# Designing a minibinder for a lasso peptide biosynthesis B2 protein

The target is the lasso peptide biosynthesis B2 protein from Pseudomonadota.

Target sequence: MLLIRKLRFRIALWCWARVLPALAWRRDLTSLMALTKPAPRVPYRGLAAEYIVRRVKKTTRRPWLMRDRPCLRDGILAMRFLRLAGYEPTLHFGLDKNSVGADTLSAHCWVALNNKIMLNPPTPSMIEILIYARDQLLPPAREASPAAQG

Starting binder sequence: MSKKEFLKKVREDGEKFYEALIKLIKAVKNGEKDDDDAYEQFQEILKEFDVNPEELADFILFLIYAAQ

Folding the sequences together gives this model.
Amino acid sequence: MLLIRKLRFRIALWCWARVLPALAWRRDLTSLMALTKPAPRVPYRGLAAEYIVRRVKKTTRRPWLMRDRPCLRDGILAMRFLRLAGYEPTLHFGLDKNSVGADTLSAHCWVALNNKIMLNPPTPSMIEILIYARDQLLPPAREASPAAQG
Amino acid sequence: MSKKEFLKKVREDGEKFYEALIKLIKAVKNGEKDDDDAYEQFQEILKEFDVNPEELADFILFLIYAAQ
């Protein structure tokens, strides 16, 4: 029943949102991305992708859960639970050219599904530099190069 | 963890790589290069410093953590 599936999803998301900061402690990005790897089962199949993303954002809005790296926490949670629902999302990373100072630079990440940005949309000042999809780190696709043409 | 300690953890030449990136992004910000030129020059920087995707991912993590 969809209601029971939603309840199990919300409980799991709540738990993961609290455990994730501890699991991320002293971990590199590849280890963090392993947390998005799905099991062979898709226990949340049938849940809408928009619903999942809305719950992720709602769960991580609390101040103590957003003290550091909210885009990464949101991204990891969304990637994990979208994949556990049978979707194939992508996690994108970009550099903010407006954040550049004398010796500073900041990065941001966002989640897309079927070429639609689902979570943490980038500003126009972002330059995409890396994509995580299907357990692989990939260079960004060239939009102006649909491709065989360029 | 300091910026320098984190960059060394990623790569020994991490500071040189970081400086090259800042120069590129400043050029884009100043209107000297568009986003397509930036993408191509970014790929050239990755080749010059022999940065693999896993090392790039660790560098991105550092930037996200340093976004204060």

All structures and binding effects described here are computed, not measured.

## 1. I22D/D58N

Binder Ile22 rests against target Val100 and Asp103. Binder Asp58 hydrogen-bonds to target Leu29's backbone, near the like-charged target Asp28. Is I22D/D58N an upgrade?

Prediction: No, a downgrade, so the starting binder remains the working design. The variant has no reliable pose, but lost hydrophobic contact may outweigh any relief of repulsion.

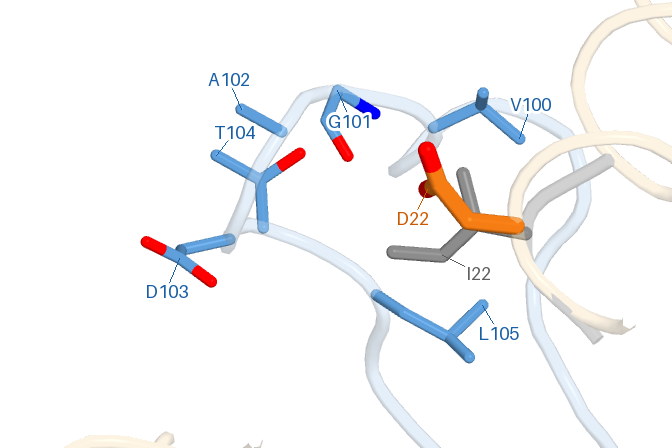
I22D near target Val100 and Asp103, with the old side chain gray, the new one orange and target residues blue. These views use one predicted model apiece and draw its polar contacts as dashes; the description keeps to bonds found in a majority of the models.

## 2. F42Y/L56F

Binder Phe42 and Leu56 touch target Ile129 and Leu130, respectively. Does F42Y/L56F make the association less stable?

Prediction: Yes, it becomes less stable. The new contacts are uncertain; these nonpolar sites may not accommodate an added hydroxyl or a bulky ring.

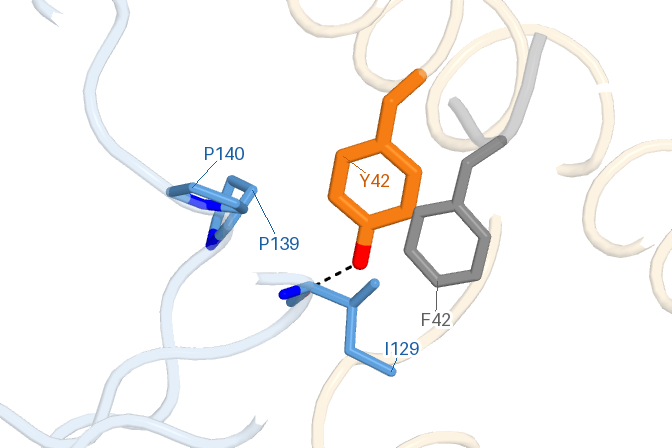
F42Y with target Ile129, Pro139 and Pro140.

## 3. I22V/D36P

Binder Ile22 meets target Val100 and Asp103, while binder Asp36 forms a salt bridge with target Arg142. Is I22V/D36P likely to strengthen binding?

Prediction: No, it probably weakens it. No dependable pose emerges, but valine offers less surface and proline could disturb the binder's third helix.

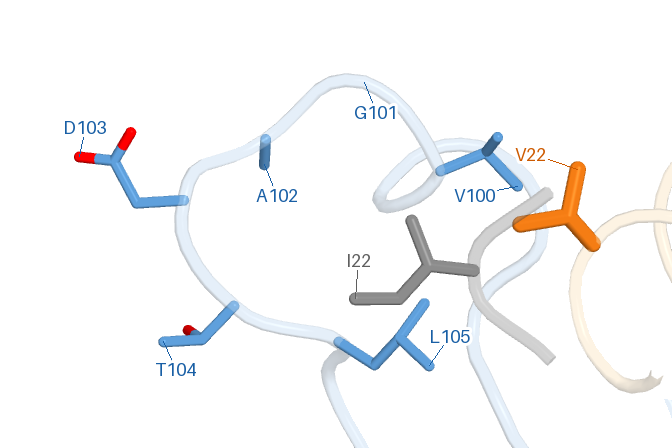
I22V with target Val100, Asp103 and Leu105.

## 4. K29Q/P53A

Binder Lys29 lies against target Val100, and binder Pro53 against target Leu137. Should K29Q/P53A be considered a downgrade?

Prediction: Yes, a downgrade. The smaller side chains may lose packing, though the pose is too uncertain to tell.

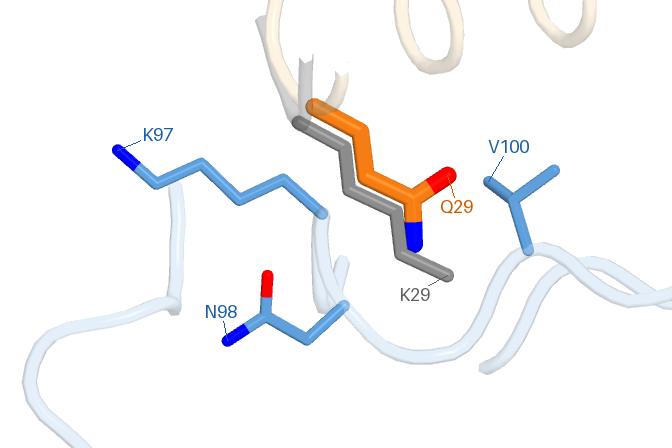
K29Q with target Lys97, Asn98 and Val100.

## 5. Y39H/Y65E

Binder Tyr39 leans on target Arg142. Binder Tyr65 contacts target Arg69, with a hydrogen bond from its own backbone. How does binding shift, if at all, with Y39H/Y65E?

Prediction: It hardly shifts, and neither mutation is kept. Binder His39 touches target Ile127. Binder Glu65 forms a salt bridge with target Arg69 but approaches target Asp68, so attraction and repulsion may cancel.

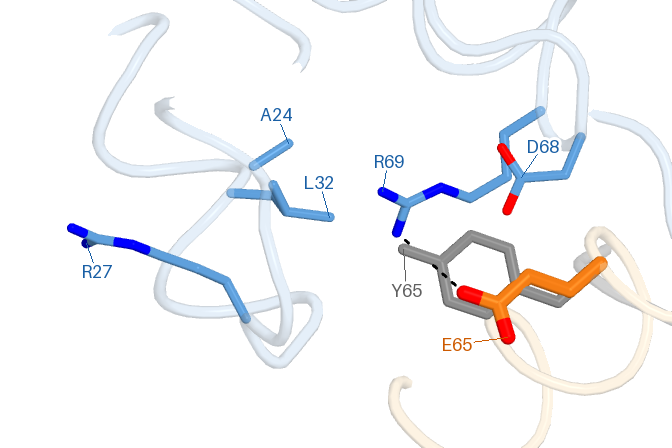
Y65E with target Asp68 and Arg69.

## 6. Y18G/Q43M

Binder Tyr18 hydrogen-bonds to the target backbone at Asp103 and Leu105 and lies against that leucine. Binder Gln43 has no lasting contact. How does Y18G/Q43M rate?

Prediction: Very harmful, most likely. The pose is unresolved, but glycine removes both ring and hydroxyl and may loosen the helix.

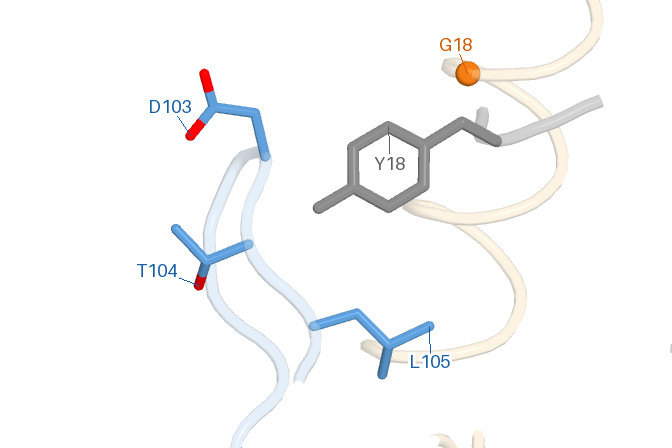
Y18G, overlaid on the earlier design's pose, with target Asp103, Thr104 and Leu105.

## 7. D36Q/A38K

Binder Asp36 pairs with target Arg142, while binder Ala38 has no regular partner. Is D36Q/A38K an upgrade?

Prediction: No, a downgrade. With no trustworthy pose, the cause is open: glutamine may be too long, or the lysine poorly tolerated.

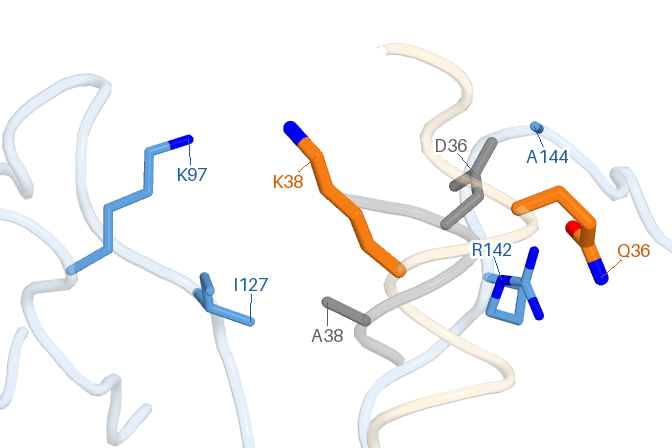
D36Q/A38K, overlaid on the earlier design's pose, with target Lys97, Ile127 and Arg142.

## 8. Y39D/L56Q

Binder Tyr39 contacts target Arg142, and binder Leu56 contacts target Leu130. Does Y39D/L56Q destabilize the association?

Prediction: Yes, it becomes far less stable. The variant cannot be placed reliably; trading two packing side chains for polar ones plausibly strips away useful surface.

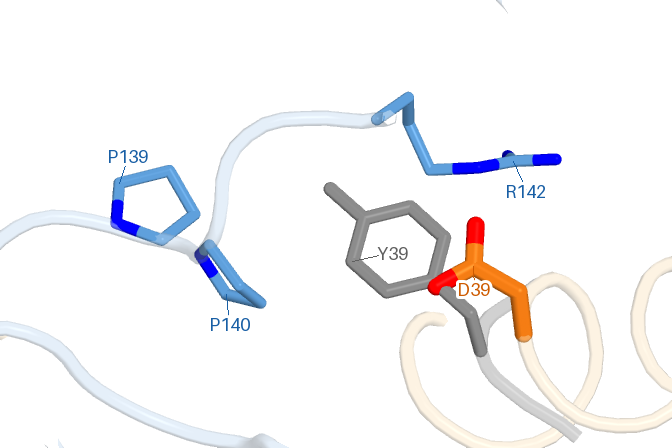
Y39D, overlaid on the earlier design's pose, with target Pro140 and Arg142.

## 9. D36N/A67S

Binder Asp36 makes its salt bridge to target Arg142, and binder Ala67 grazes target Ser106. Is D36N/A67S likely to strengthen binding?

Prediction: Yes, likely, and this becomes the working design. Binder Asn36 hydrogen-bonds to target Arg142, while binder Ser67 has no persistent contact. A short, neutral partner apparently suffices for the arginine, though either mutation could supply the gain.

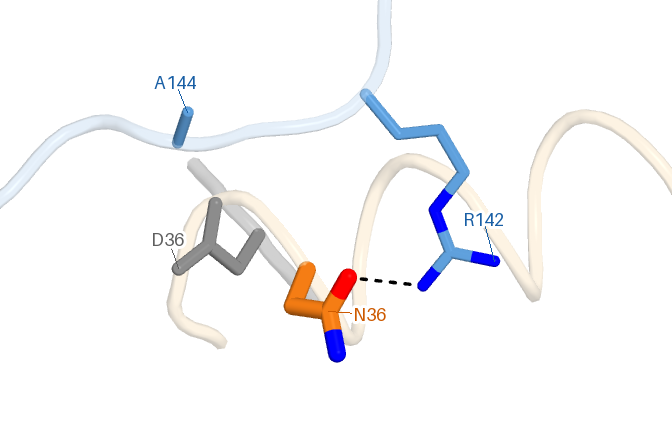
D36N with target Arg142 and Ala144.

## 10. L21I/K29E

Binder Leu21 sits against target Leu95 and Leu105, and binder Lys29 now touches target Lys97. Should L21I/K29E count as a downgrade?

Prediction: Yes, a large one. Glutamate might seem suited to a neighboring lysine, but no credible pose emerges to explain the loss.

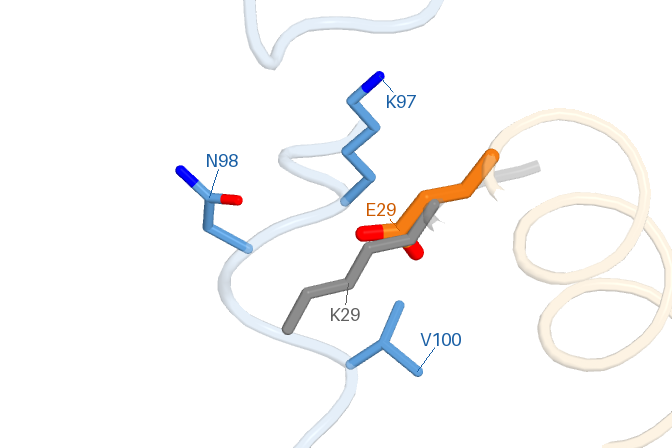
K29E with target Lys97, Asn98 and Val100.

## 11. I25P/L56V

Binder Ile25 nestles among target Leu95, Lys97, Val100, Leu105 and Ile127. Binder Leu56 meets target Leu130. How does binding shift with I25P/L56V?

Prediction: It shifts sharply downward. The new contacts are unknown, but proline probably distorts the second helix, and valine may fit less well than leucine.

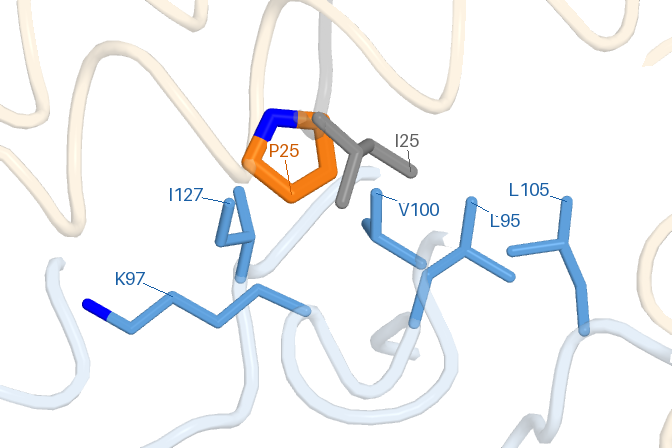
I25P with target Leu95, Val100 and Leu105.

## 12. K3L/Y39H/E40D/Y65R

Binder Lys3 has no consistent contact, and binder Tyr39 touches target Pro140 and Arg142. Binder Glu40 pairs with that arginine, while binder Tyr65 now only brushes target Ala24 and Leu72. How does K3L/Y39H/E40D/Y65R rate?

Prediction: Highly beneficial, most likely, and all four are carried forward. Binder His39 hydrogen-bonds to the target backbone at Pro140, as binder Arg65 does at target Ala24 and Arg27. Binder Asp40 keeps the salt bridge, and binder Leu3 skims target Asp103 and Leu105. The new backbone bonds may drive the gain, but no mutation is tested alone.

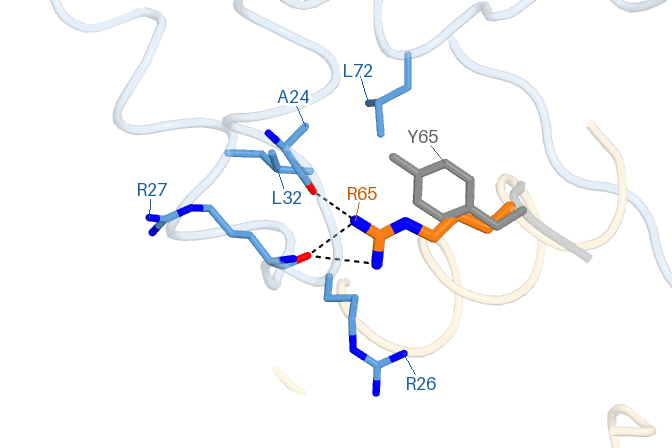
Y65R with target Ala24 and Arg27.

## 13. D40N/Q68F

Binder Asp40 pairs with target Arg142, and binder Gln68 touches target Asp68. Is D40N/Q68F an upgrade?

Prediction: No, a downgrade. Binder Phe68 reaches target Asp68 and Pro70, but binder Asn40 loses the salt bridge and binder His39 its hydrogen bond. Those losses seem to outweigh the added packing.

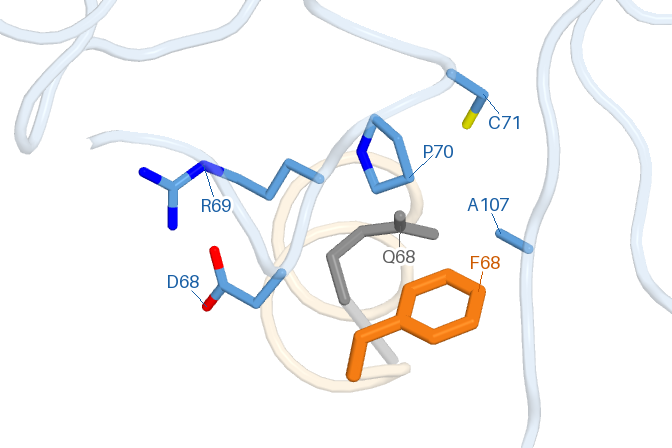
Q68F with target Asp68 and Pro70.

## 14. D35R/F59I

Binder Asp35 has no stable partner, and binder Phe59 only grazes target Leu105. Does D35R/F59I make the association less stable?

Prediction: No, it becomes more stable, and both mutations join the working design. Binder Arg35 hydrogen-bonds to the target backbone at Pro124 and Met126 and forms a salt bridge with target Glu143. Binder Ile59 makes no lasting contact. The arginine's reach and charge offer a plausible explanation, although F59I may contribute.

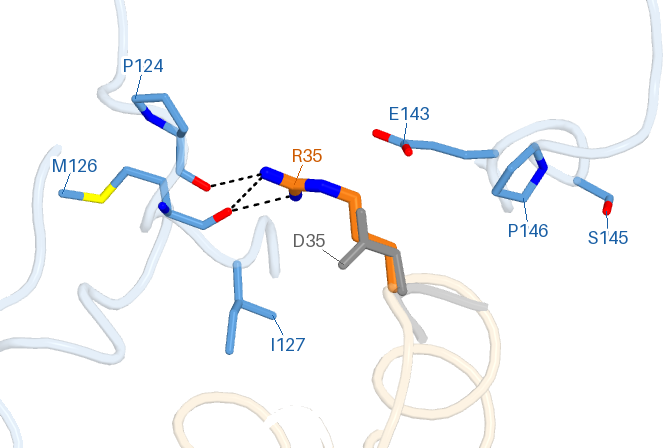
D35R with target Pro124, Met126 and Glu143.

## 15. D34S/F62Y

Binder Asp34 and Phe62 both lack sustained target contacts. Should D34S/F62Y be considered a downgrade?

Prediction: No, essentially a lateral move, and it is not kept. Neither replacement engages the target, which probably explains the indifference.

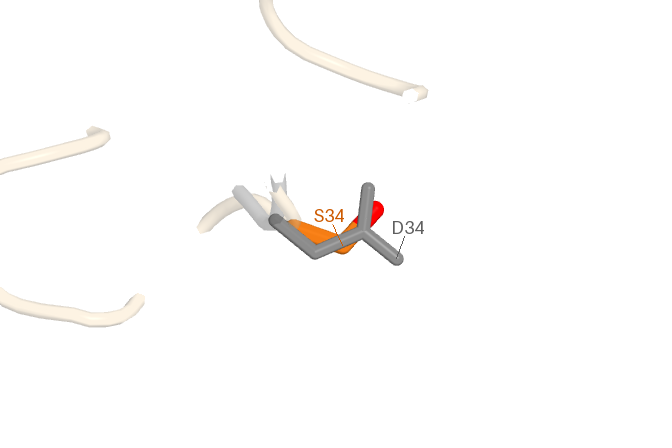
D34S, with no target residue close enough to draw.

## 16. F42N/R65A

Binder Phe42 rests on target Ile129, and binder Arg65 bonds to the target backbone at Ala24 and Arg27. How does binding shift with F42N/R65A?

Prediction: It shifts downward. Binder Asn42 scarcely reaches target Ile129, and binder Ala65 touches target Arg69 but gives up the hydrogen bonds. Either loss could be responsible.

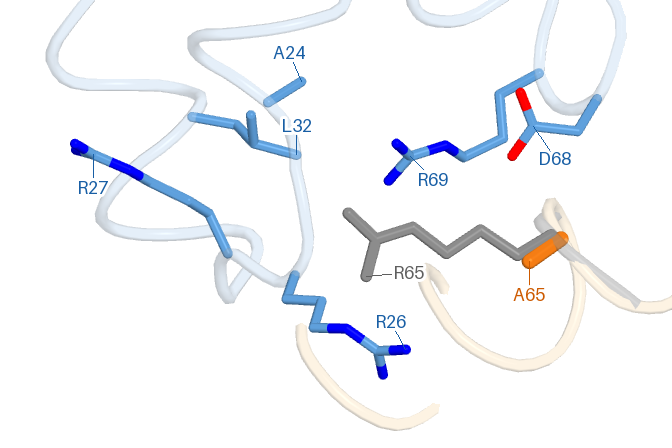
R65A with target Ala24, Arg27 and Arg69.

## 17. K4N/I64S

Binder Lys4 brushes target Asp103, while binder Ile64 fits against target Leu72, Phe93 and Ala107. How does K4N/I64S rate?

Prediction: Harmful, most likely. Binder Asn4 finds no regular partner, and binder Ser64 makes only glancing contacts. Serine is probably too small and polar for this hydrophobic patch.

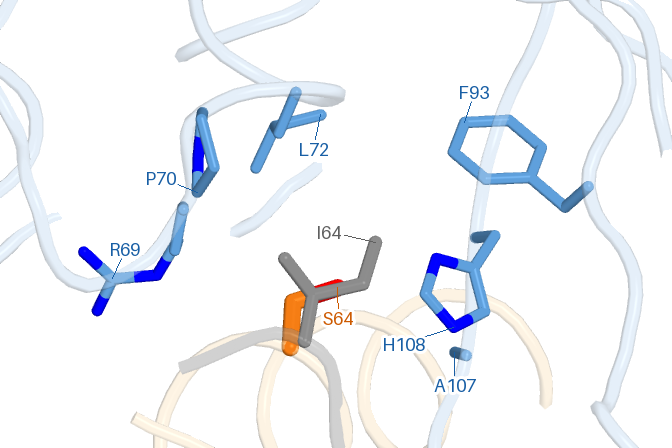
I64S with target Leu72, Phe93 and Ala107.

## 18. L3E/A57K

Binder Leu3 contacts target Leu105, and binder Ala57 contacts target Leu29. Is L3E/A57K an upgrade?

Prediction: No, a major downgrade. Binder Glu3 hardly meets target Leu105, and binder Lys57 reaches target Met33 and Leu137 instead of Leu29. Binder Leu61 and Leu63 also lose some packing. Charged side chains likely suit these nonpolar surroundings poorly.

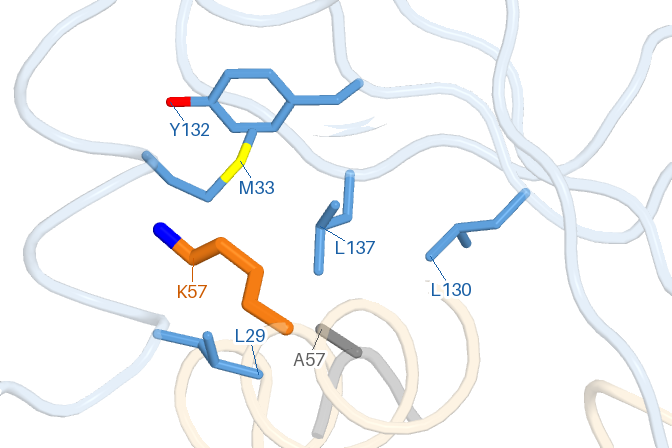
A57K with target Leu29, Met33 and Leu137.

## 19. H39D/L56I

Binder His39 bonds to target Pro140's backbone and lies against target Arg142. Binder Leu56 touches target Leu130. Is H39D/L56I likely to strengthen binding?

Prediction: No, it probably weakens it greatly. Binder Ile56 contacts target Ile129 and Leu130, but binder Asp39 merely grazes the like-charged target Glu128. Binder Arg35, Asn36 and Asp40 also lose contacts, suggesting that the variant unsettles this whole polar network.

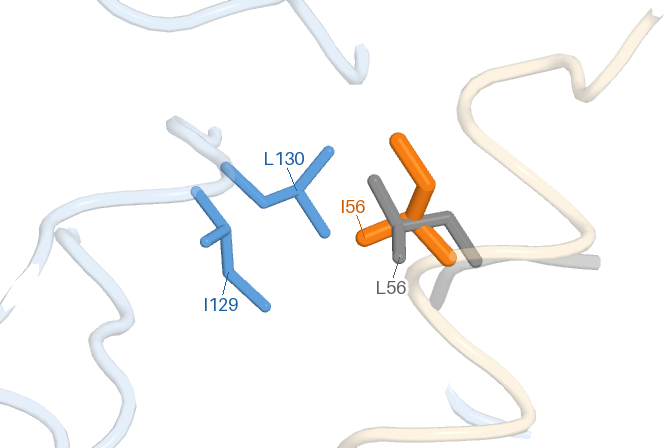
L56I with target Ile129 and Leu130.

## What this target wants from a binder

The best design is variant 14, which carries K3L/D35R/D36N/Y39H/E40D/F59I/Y65R/A67S and is predicted to bind far better than the start.

Final sequence: MSLKEFLKKVREDGEKFYEALIKLIKAVKNGEKDRNDAHDQFQEILKEFDVNPEELADIILFLIRASQ

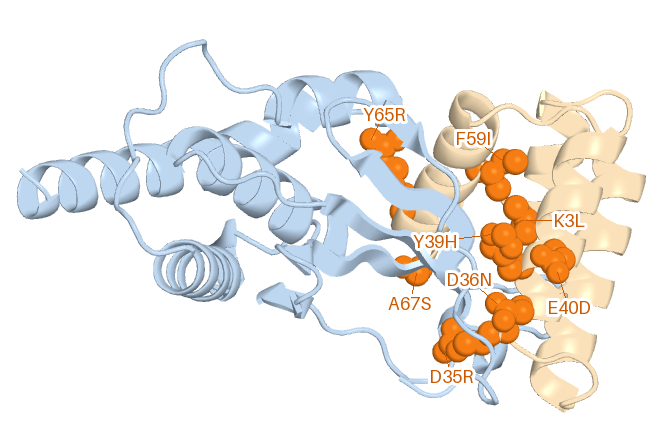
The final complex, with the target pale blue, the binder pale orange and side chains that differ from the start as orange spheres.

The predictions favor a nonpolar face on the binder's fourth helix: Leu56, a small Ala57, Ile60, Leu61, Leu63 and Ile64 cover a target surface that includes Leu29, Phe93, Ala107 and Leu130. Binder Phe42 adds a ring against target Ile129. Binder Leu3, Ile22 and Ile25 supply hydrophobic contact around target Val100 and Leu105, while binder Tyr18 hydrogen-bonds to target Asp103.

Around this core, they favor polar side chains that engage the target's backbone and charges. Binder Arg35, Asn36, His39 and an acidic Asp40 together hold target Pro124, Met126, Pro140, Arg142 and Glu143, and binder Arg65 reaches the target backbone at Ala24 and Arg27.

They disfavor variants with proline or glycine at helical contact sites, polar replacements in the hydrophobic patches, aspartate at binder position 39, or any tested substitute for binder Ile22, Lys29 or Leu56. Because every variant combines mutations, these preferences for individual positions remain inferences.